Researcher: The target is a glycoside hydrolase family 13 N-terminal domain-containing protein from Streptomyces.

Target sequence: MRRPLRTAWRCEVTVDGLLVRAEPATTPTQALIWMRVSVRTLLYGFDAEDRDRTFRWLDHGQWEAVIRLRAGEPYAYTARAGGRVVDWSARPVRALPVATVTAIPCRGNPRCGTGRTR

Starting minibinder: YSVQDFKNIMAMMARTRKMSKKELIREIAKTRQQIADTKRQIAKASGKERRELERKLFILQSRLNALKDYLALQ

Predicted complex (target, then binder):
């Protein structure tokens, strides 16, 4: 009946282009919360201008992030901390590839793995 | 901060993600108490000690808000 087109999100933080951590998220809200939490964890080290801008983003900017992530668009935030450029991002990824269970033992009849007869 | 410092901070943060709702509520209460204690210490401190306590207070406040974000996700 329904075709699962499951979207997941890959959340990353990089420092000067180096990947520091990546986490999967199953919903746009989970991805956003991860970004918020990781930003808050580093706030003390932000340059003064970036710290002020980041507080405004934490308070008011999440609407843009939620809209973009729900639409399947990538979202990113950048700040400078400790003389380094830190990039947080969340981007959509496909959660599961094609359902391979339908193919391998029933290669000659693709219907036997899908339950089309009900 | 070095790149390794960022890695260590992010690894410690990831452990908070695994906390249950009850653990988060407990950690929030503990963090609020630490904030109150730190504010009292700042009132009595000066110079370098005060600056270190103000740094601690900022980090505790950031942790409190992060815990609240995770609790809202539950």
């Amino acid at each position: 009946m329904r075709r699962p087109l499951r979207t997941a999100w890959r959340c990353e933080v990089t420092v000067d282009g180096l990947l520091v951590r990546a986490e999967p998220a199953t919903t746009p809200t989970q991805a956003l919360i991860w970004m918020r939490v990781s930003v808050r964890t580093l706030l003390y080290g932000f340059d003064a201008e970036d710290r002020d801008r980041t507080f405004r983003w934490l308070d008011h900017g999440q609407w843009e992030a939620v809209i973009r992530l729900r639409a399947g668009e990538p979202y990113a935030y950048t700040a400078r901390a400790g003389g380094r450029v830190v990039d947080w991002s969340a981007r959509p990824v496909r959660a599961l590839p094609v359902a391979t269970v339908t193919a391998i033992p029933c290669r000659g009849n693709p219907r036997c793995g899908t339950g089309r007869t009900r | 901060y070095s790149v390794q410092d960022f890695k260590n901070i992010m690894a410690m943060m990831a452990r908070t993600r695994k906390m249950s709702k009850k653990e988060l509520i407990r950690e929030i209460a503990k963090t609020r108490q630490q904030i109150a204690d730190t504010k009292r210490q700042i009132a009595k401190a000066s110079g370098k000690e005060r600056r270190e306590l103000e740094r601690k207070l900022f980090i505790l406040q950031s942790r409190l808000n992060a815990l609240k974000d995770y609790l809202a996700l539950q």

Modeller: Every structure and outcome here is a computed prediction, with no experimental measurement behind it.

Researcher: The first mutant changes serine 2 to valine, in the binder's opening loop. The serine only grazes target Arg84. What happens?

Modeller: Predicted affinity decreases sharply, and the mutant cannot be placed reliably on the target. So faint a contact doesn't explain that. Serine may help start the first helix, a role valine fills poorly.

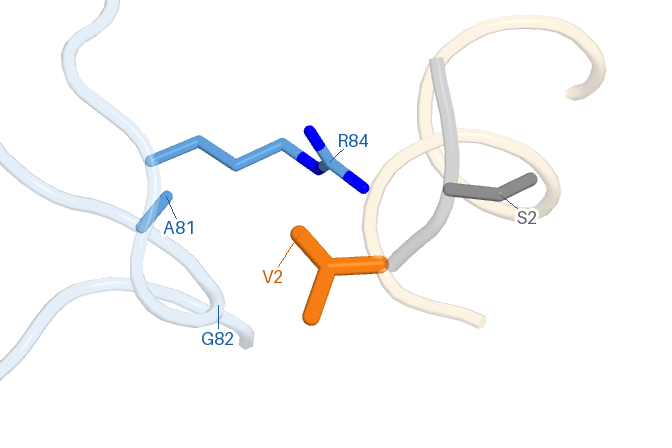
Serine 2 to valine near target Ala81, Gly82 and Arg84, with the old side chain gray, the new one orange and target residues blue. Throughout, dashed lines are the polar contacts of just the one model drawn; the text goes by what most predictions agree on, which may be fewer bonds.

Researcher: What about asparagine 65 to glutamate, in the binder's third helix? The asparagine rests against target Arg40.

Modeller: The predicted effect is negative. Glutamate still lies against Arg40 but forms no salt bridge, so it may bring the cost of shielding a charge from water without the reward.

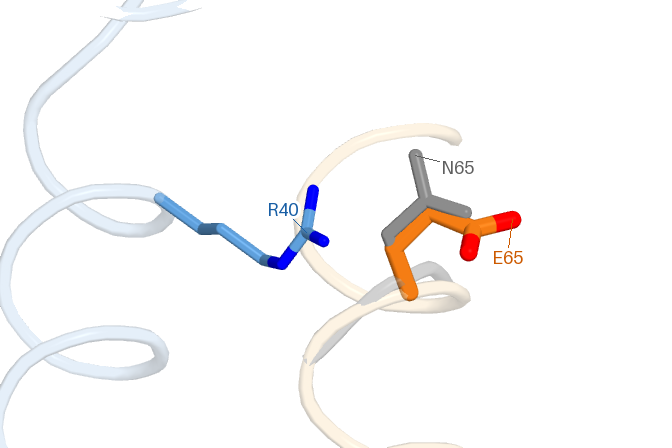
Asparagine 65 to glutamate beside target Arg40.

Researcher: And methionine 10 to aspartate? This first-helix residue nestles among target Val13, Val20, Arg21, Ser38, Thr41 and Leu42.

Modeller: That is predicted to destabilize the complex severely, leaving no dependable binding arrangement. A short, charged side chain is probably unable to fill this largely nonpolar hollow as flexible methionine does.

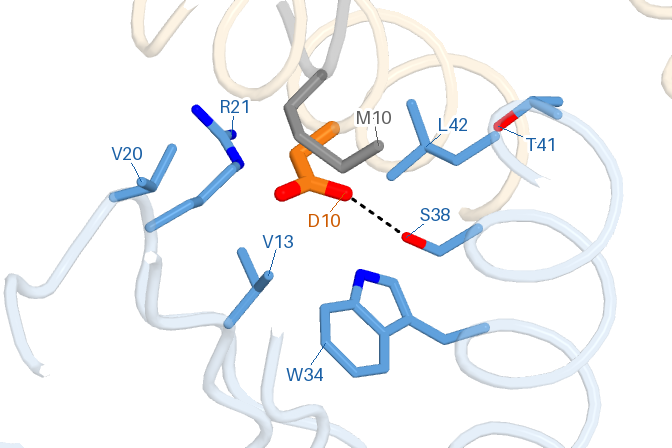
Methionine 10 to aspartate among target Val13, Val20, Arg21, Trp34, Ser38, Thr41 and Leu42.

Researcher: One turn earlier, binder Phe6 sits in a pocket of target Val15, Val20, Leu42, Ala81, Arg84 and Val86. How does phenylalanine 6 to tryptophan fare?

Modeller: It is expected to reduce affinity greatly. Tryptophan keeps only Val15, Leu42 and Val86, and binder Met10 loses target Val20. The larger ring seems unable to seat fully.

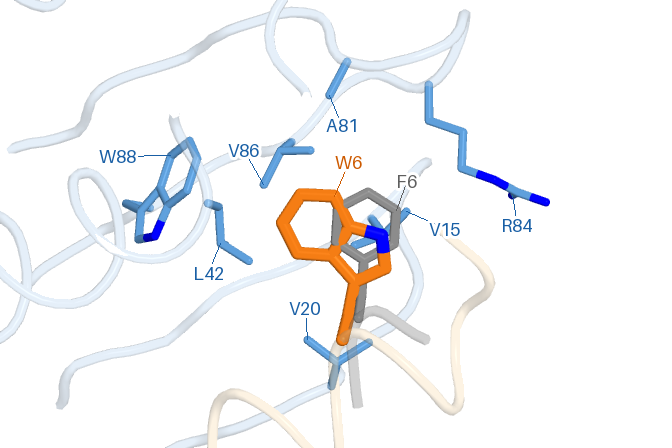
Phenylalanine 6 to tryptophan among target Val15, Val20, Leu42, Ala81, Arg84 and Val86.

Researcher: In the third helix, binder Phe58 touches target Leu43, Tyr44, Arg51 and Phe55. What does phenylalanine 58 to leucine do?

Modeller: Predicted affinity falls steeply. Leucine reaches only Tyr44, and the binder shifts, its Arg55 leaving that tyrosine and its Ile9 leaving target Thr41. The broad ring probably covers this patch better.

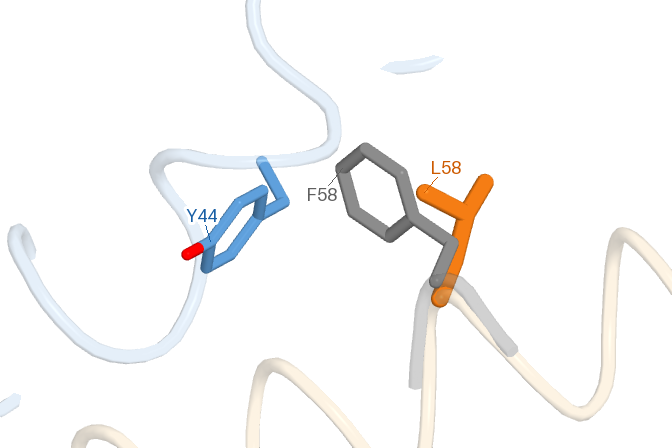
Phenylalanine 58 to leucine beside target Tyr44.

Researcher: Suppose we combine phenylalanine 58 to valine with arginine 55 to lysine. Binder Arg55 also leans on target Tyr44.

Modeller: The pair is predicted to impair binding badly, and no trustworthy pose emerges. Losing the ring is a plausible cause, given the leucine result, but this mutant can't separate the mutations.

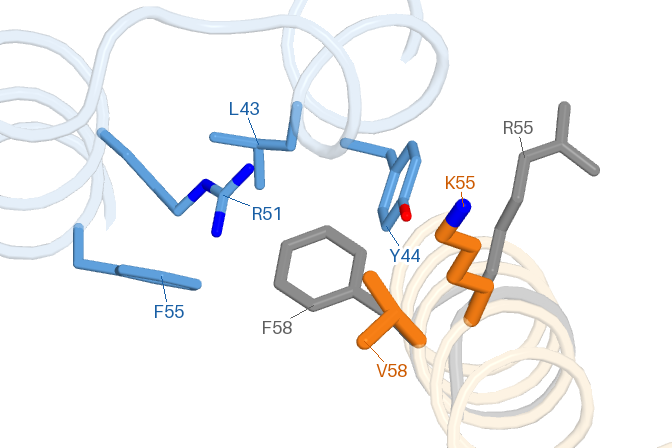
Phenylalanine 58 to valine and arginine 55 to lysine near target Leu43, Tyr44, Arg51 and Phe55.

Researcher: How about alanine 14 to glutamate? This first-helix alanine just brushes target Arg21 and Glu23.

Modeller: Predicted affinity is essentially unchanged. Glutamate forms a salt bridge with Arg21 but sits near the like charge of Glu23, and the effects may cancel. The starting sequence remains the working design.

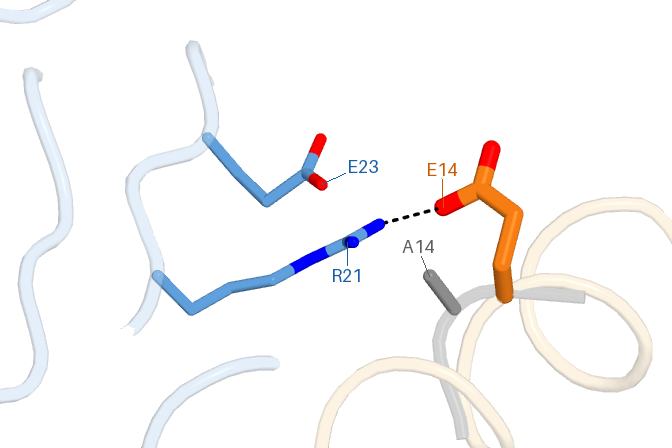
Alanine 14 to glutamate near target Arg21 and Glu23.

Researcher: Near the end of the third helix, binder Leu73 lies against target Thr29, Gln30 and Ile33. What of leucine 73 to aspartate?

Modeller: The predicted effect is strongly negative. Aspartate makes only glancing contact with Ile33, and the binder settles differently. A carboxylate is presumably a poor cover for that greasy side chain.

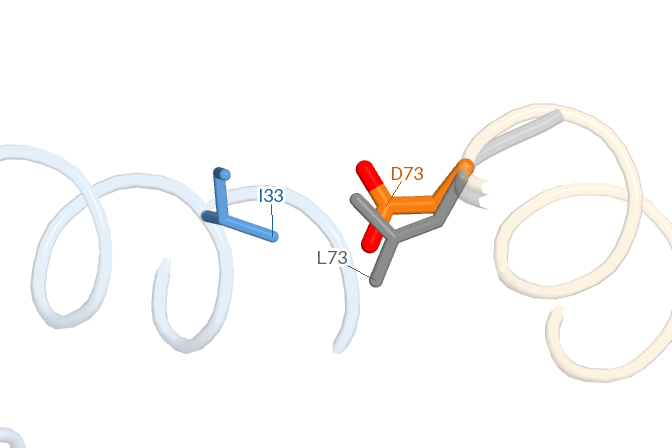
Leucine 73 to aspartate beside target Ile33.

Researcher: And leucine 73 to tyrosine together with phenylalanine 6 to leucine, changing both the Ile33 contact and the target's Val15 pocket?

Modeller: This is expected to reduce affinity substantially. Tyrosine keeps target Thr29 and Ile33 but loses Gln30, while binder Leu6 holds only Val15 and Leu42. Either change could be responsible.

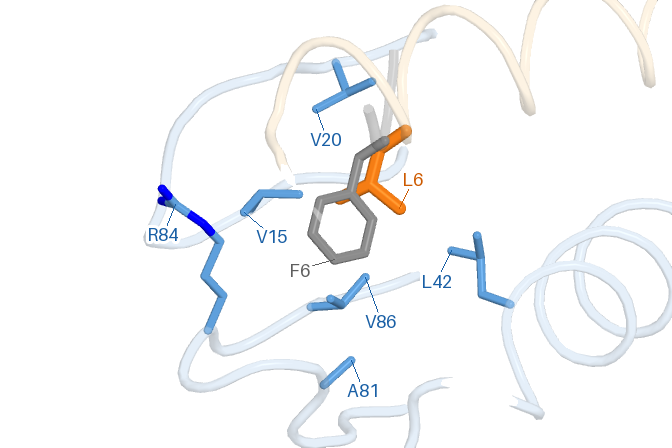
Phenylalanine 6 to leucine in the double mutant, among target Val15, Val20, Leu42, Ala81, Arg84 and Val86.

Researcher: What does phenylalanine 6 to leucine do in that pocket alone?

Modeller: Predicted affinity again decreases sharply. Leucine touches just target Val15 and Leu42, and binder Met10 loses target Val20. Leucine apparently underfills the pocket. This mutation could account for the previous loss, leaving the effect of Tyr73 unknown.

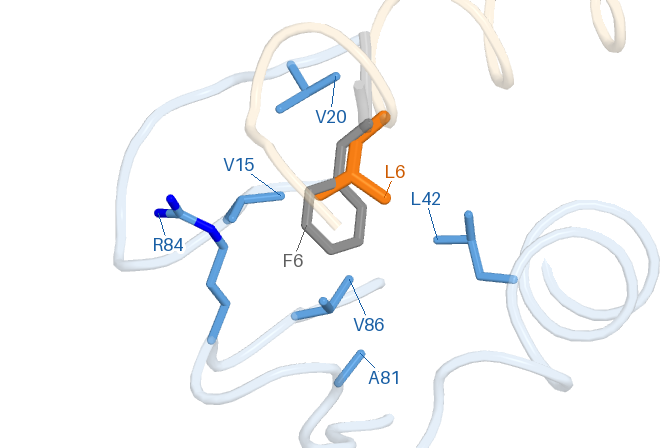
Phenylalanine 6 to leucine alone, among target Val15, Val20, Leu42, Ala81, Arg84 and Val86.

Researcher: Consider tyrosine 1 to tryptophan with arginine 55 to lysine. Binder Tyr1 hydrogen-bonds through its backbone to target Arg84, and Arg55 rests on target Tyr44.

Modeller: Together they are predicted to improve binding, and this becomes the working design. Tryptophan keeps the Arg84 bond, lies against target Leu42, Gly45 and Gly82, and adds a backbone hydrogen bond with Gly82. Lysine stays on Tyr44. The added contacts may help, but neither mutation can be credited alone.

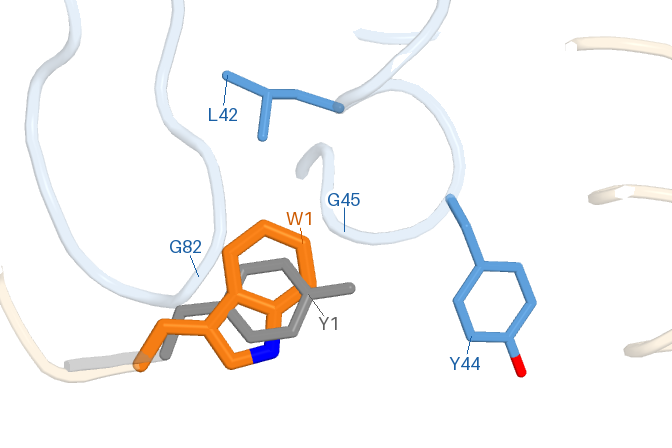
Tyrosine 1 to tryptophan near target Leu42, Tyr44, Gly45 and Gly82.

Researcher: In the third helix, binder Asp69 touches target Ile33 and forms salt bridges with Arg36 and Arg40. What follows from aspartate 69 to serine?

Modeller: Predicted affinity increases, so Ser69 joins the working design. The salt bridges disappear and serine rests on target Val37. The binder shifts, bringing its Val3 onto target Val15 and its Met10 onto Val13. Exposed salt bridges often contribute little, and a small neutral residue may let the helices settle better.

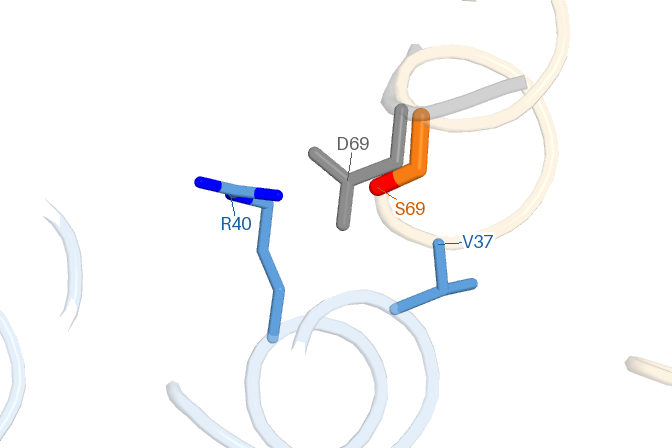
Aspartate 69 to serine near target Val37 and Arg40.

Researcher: On that background, what about phenylalanine 6 to leucine plus alanine 14 to glutamine? The phenylalanine fills the target's Val15 pocket, while the alanine hardly reaches target Arg21 and Glu23.

Modeller: The combination is predicted to destabilize the complex. Glutamine contacts both residues and hydrogen-bonds to target Trp34, but leucine retains only Leu42, and binder Arg17 loses its salt bridge to Glu23. The underfilled pocket is a likely contributor, while glutamine's own effect is unresolved.

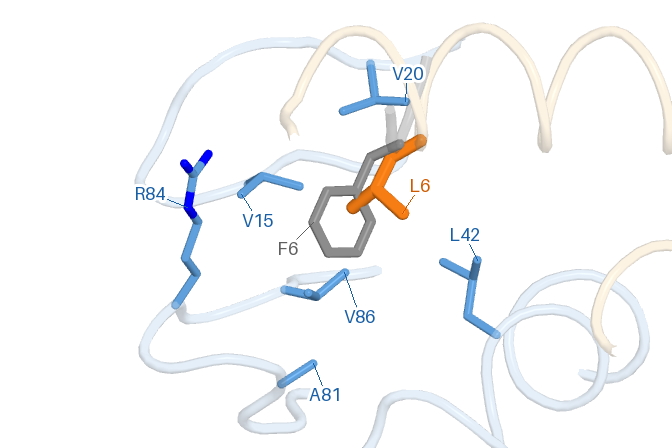
Phenylalanine 6 to leucine, from the mutant carrying Gln14, among target Val15, Val20, Leu42, Ala81, Arg84 and Val86.

Researcher: And isoleucine 9 to asparagine? This first-helix isoleucine sits against target Leu42.

Modeller: A large drop in affinity is predicted. Asparagine touches target Thr41 and Leu42, but binder Trp1 loses its packing against Ala81 and Gly82, and binder Val3 leaves Val15. A polar amide probably suits Leu42 poorly and may also weaken the helix.

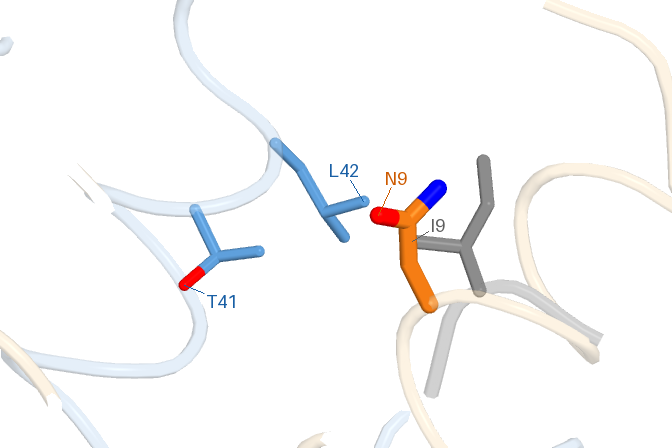
Isoleucine 9 to asparagine beside target Thr41 and Leu42.

Researcher: Binder Trp1 now contacts target Gly45, Ala81 and Gly82, with hydrogen bonds from its backbone to Gly82 and Arg84. What about tryptophan 1 to proline?

Modeller: That is expected to enhance affinity, and the working design takes Pro1. Proline keeps only the packing on Gly82 and the bond to Arg84, while binder Val3 moves onto target Leu18 and Arg84. The contacts don't clearly explain the gain, though proline may steady the chain's start.

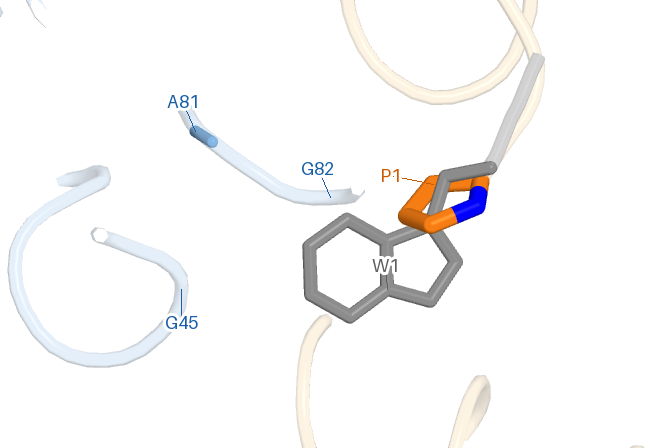
Tryptophan 1 to proline near target Gly45, Ala81 and Gly82.

Researcher: How does phenylalanine 6 to tyrosine fare with serine 62 to asparagine? Binder Phe6 now touches target Val15, Leu42, Ala81 and Arg84. Ser62, in the third helix, nestles against target Thr41 and hydrogen-bonds to its backbone.

Modeller: The predicted effect is negative. Tyrosine gains Val20 but loses Ala81 and Arg84. Asparagine gives up the hydrogen bond and only skims target Thr41, Leu42 and Tyr44. Both may fit poorly, but their effects can't be told apart.

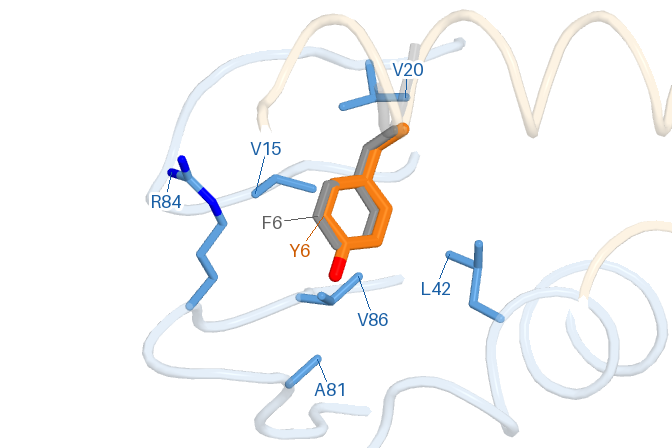
Phenylalanine 6 to tyrosine, from the mutant carrying Asn62, among target Val15, Val20, Leu42, Ala81, Arg84 and Val86.

Researcher: And serine 62 to methionine alone, at that same Thr41 contact?

Modeller: It is predicted to impair binding severely. Methionine lies against target Thr41 and Leu42 but makes no hydrogen bond. This spot appears to favor a small side chain that can reach the backbone with a hydroxyl.

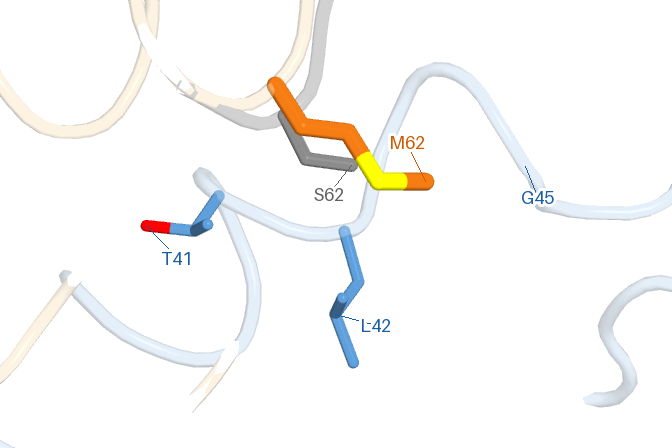
Serine 62 to methionine near target Thr41, Leu42 and Gly45.

Researcher: Which design is best overall?

Modeller: The one carrying tyrosine 1 to proline, arginine 55 to lysine and aspartate 69 to serine. Its predicted affinity is far above the starting design's, and its interface is modelled with confidence.

Final sequence: PSVQDFKNIMAMMARTRKMSKKELIREIAKTRQQIADTKRQIAKASGKERRELEKKLFILQSRLNALKSYLALQ

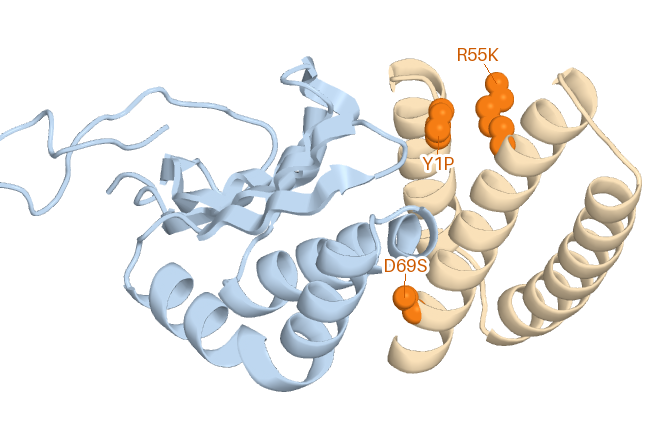
The whole final complex, with the target pale blue, the binder pale orange and side chains that differ from the start as orange spheres.

Researcher: What does this target want from a binder?

Modeller: The predictions favor a nonpolar face on the first helix, gathered around target Leu42. That means phenylalanine at binder position 6, rather than leucine or tryptophan, with isoleucine at 9 and methionine at 10. At the chain's start, they favor proline at 1, its backbone bonded to target Arg84, and serine over valine at 2.

On the third helix, they favor serine at 62, bonded to target Thr41, neutral asparagine at 65, small serine at 69 and leucine at 73 against target Ile33. Phenylalanine is preferred at 58, though that evidence comes from the starting pose, and in the final one it touches only target Gly45.

They argue against polar or charged replacements at 9, 10 and 73, and against bulk at 62. Nearby target arginines are not reason enough for an acidic side chain, since glutamate brings no predicted gain at 14 and a loss at 65, and serine is preferred to aspartate at 69.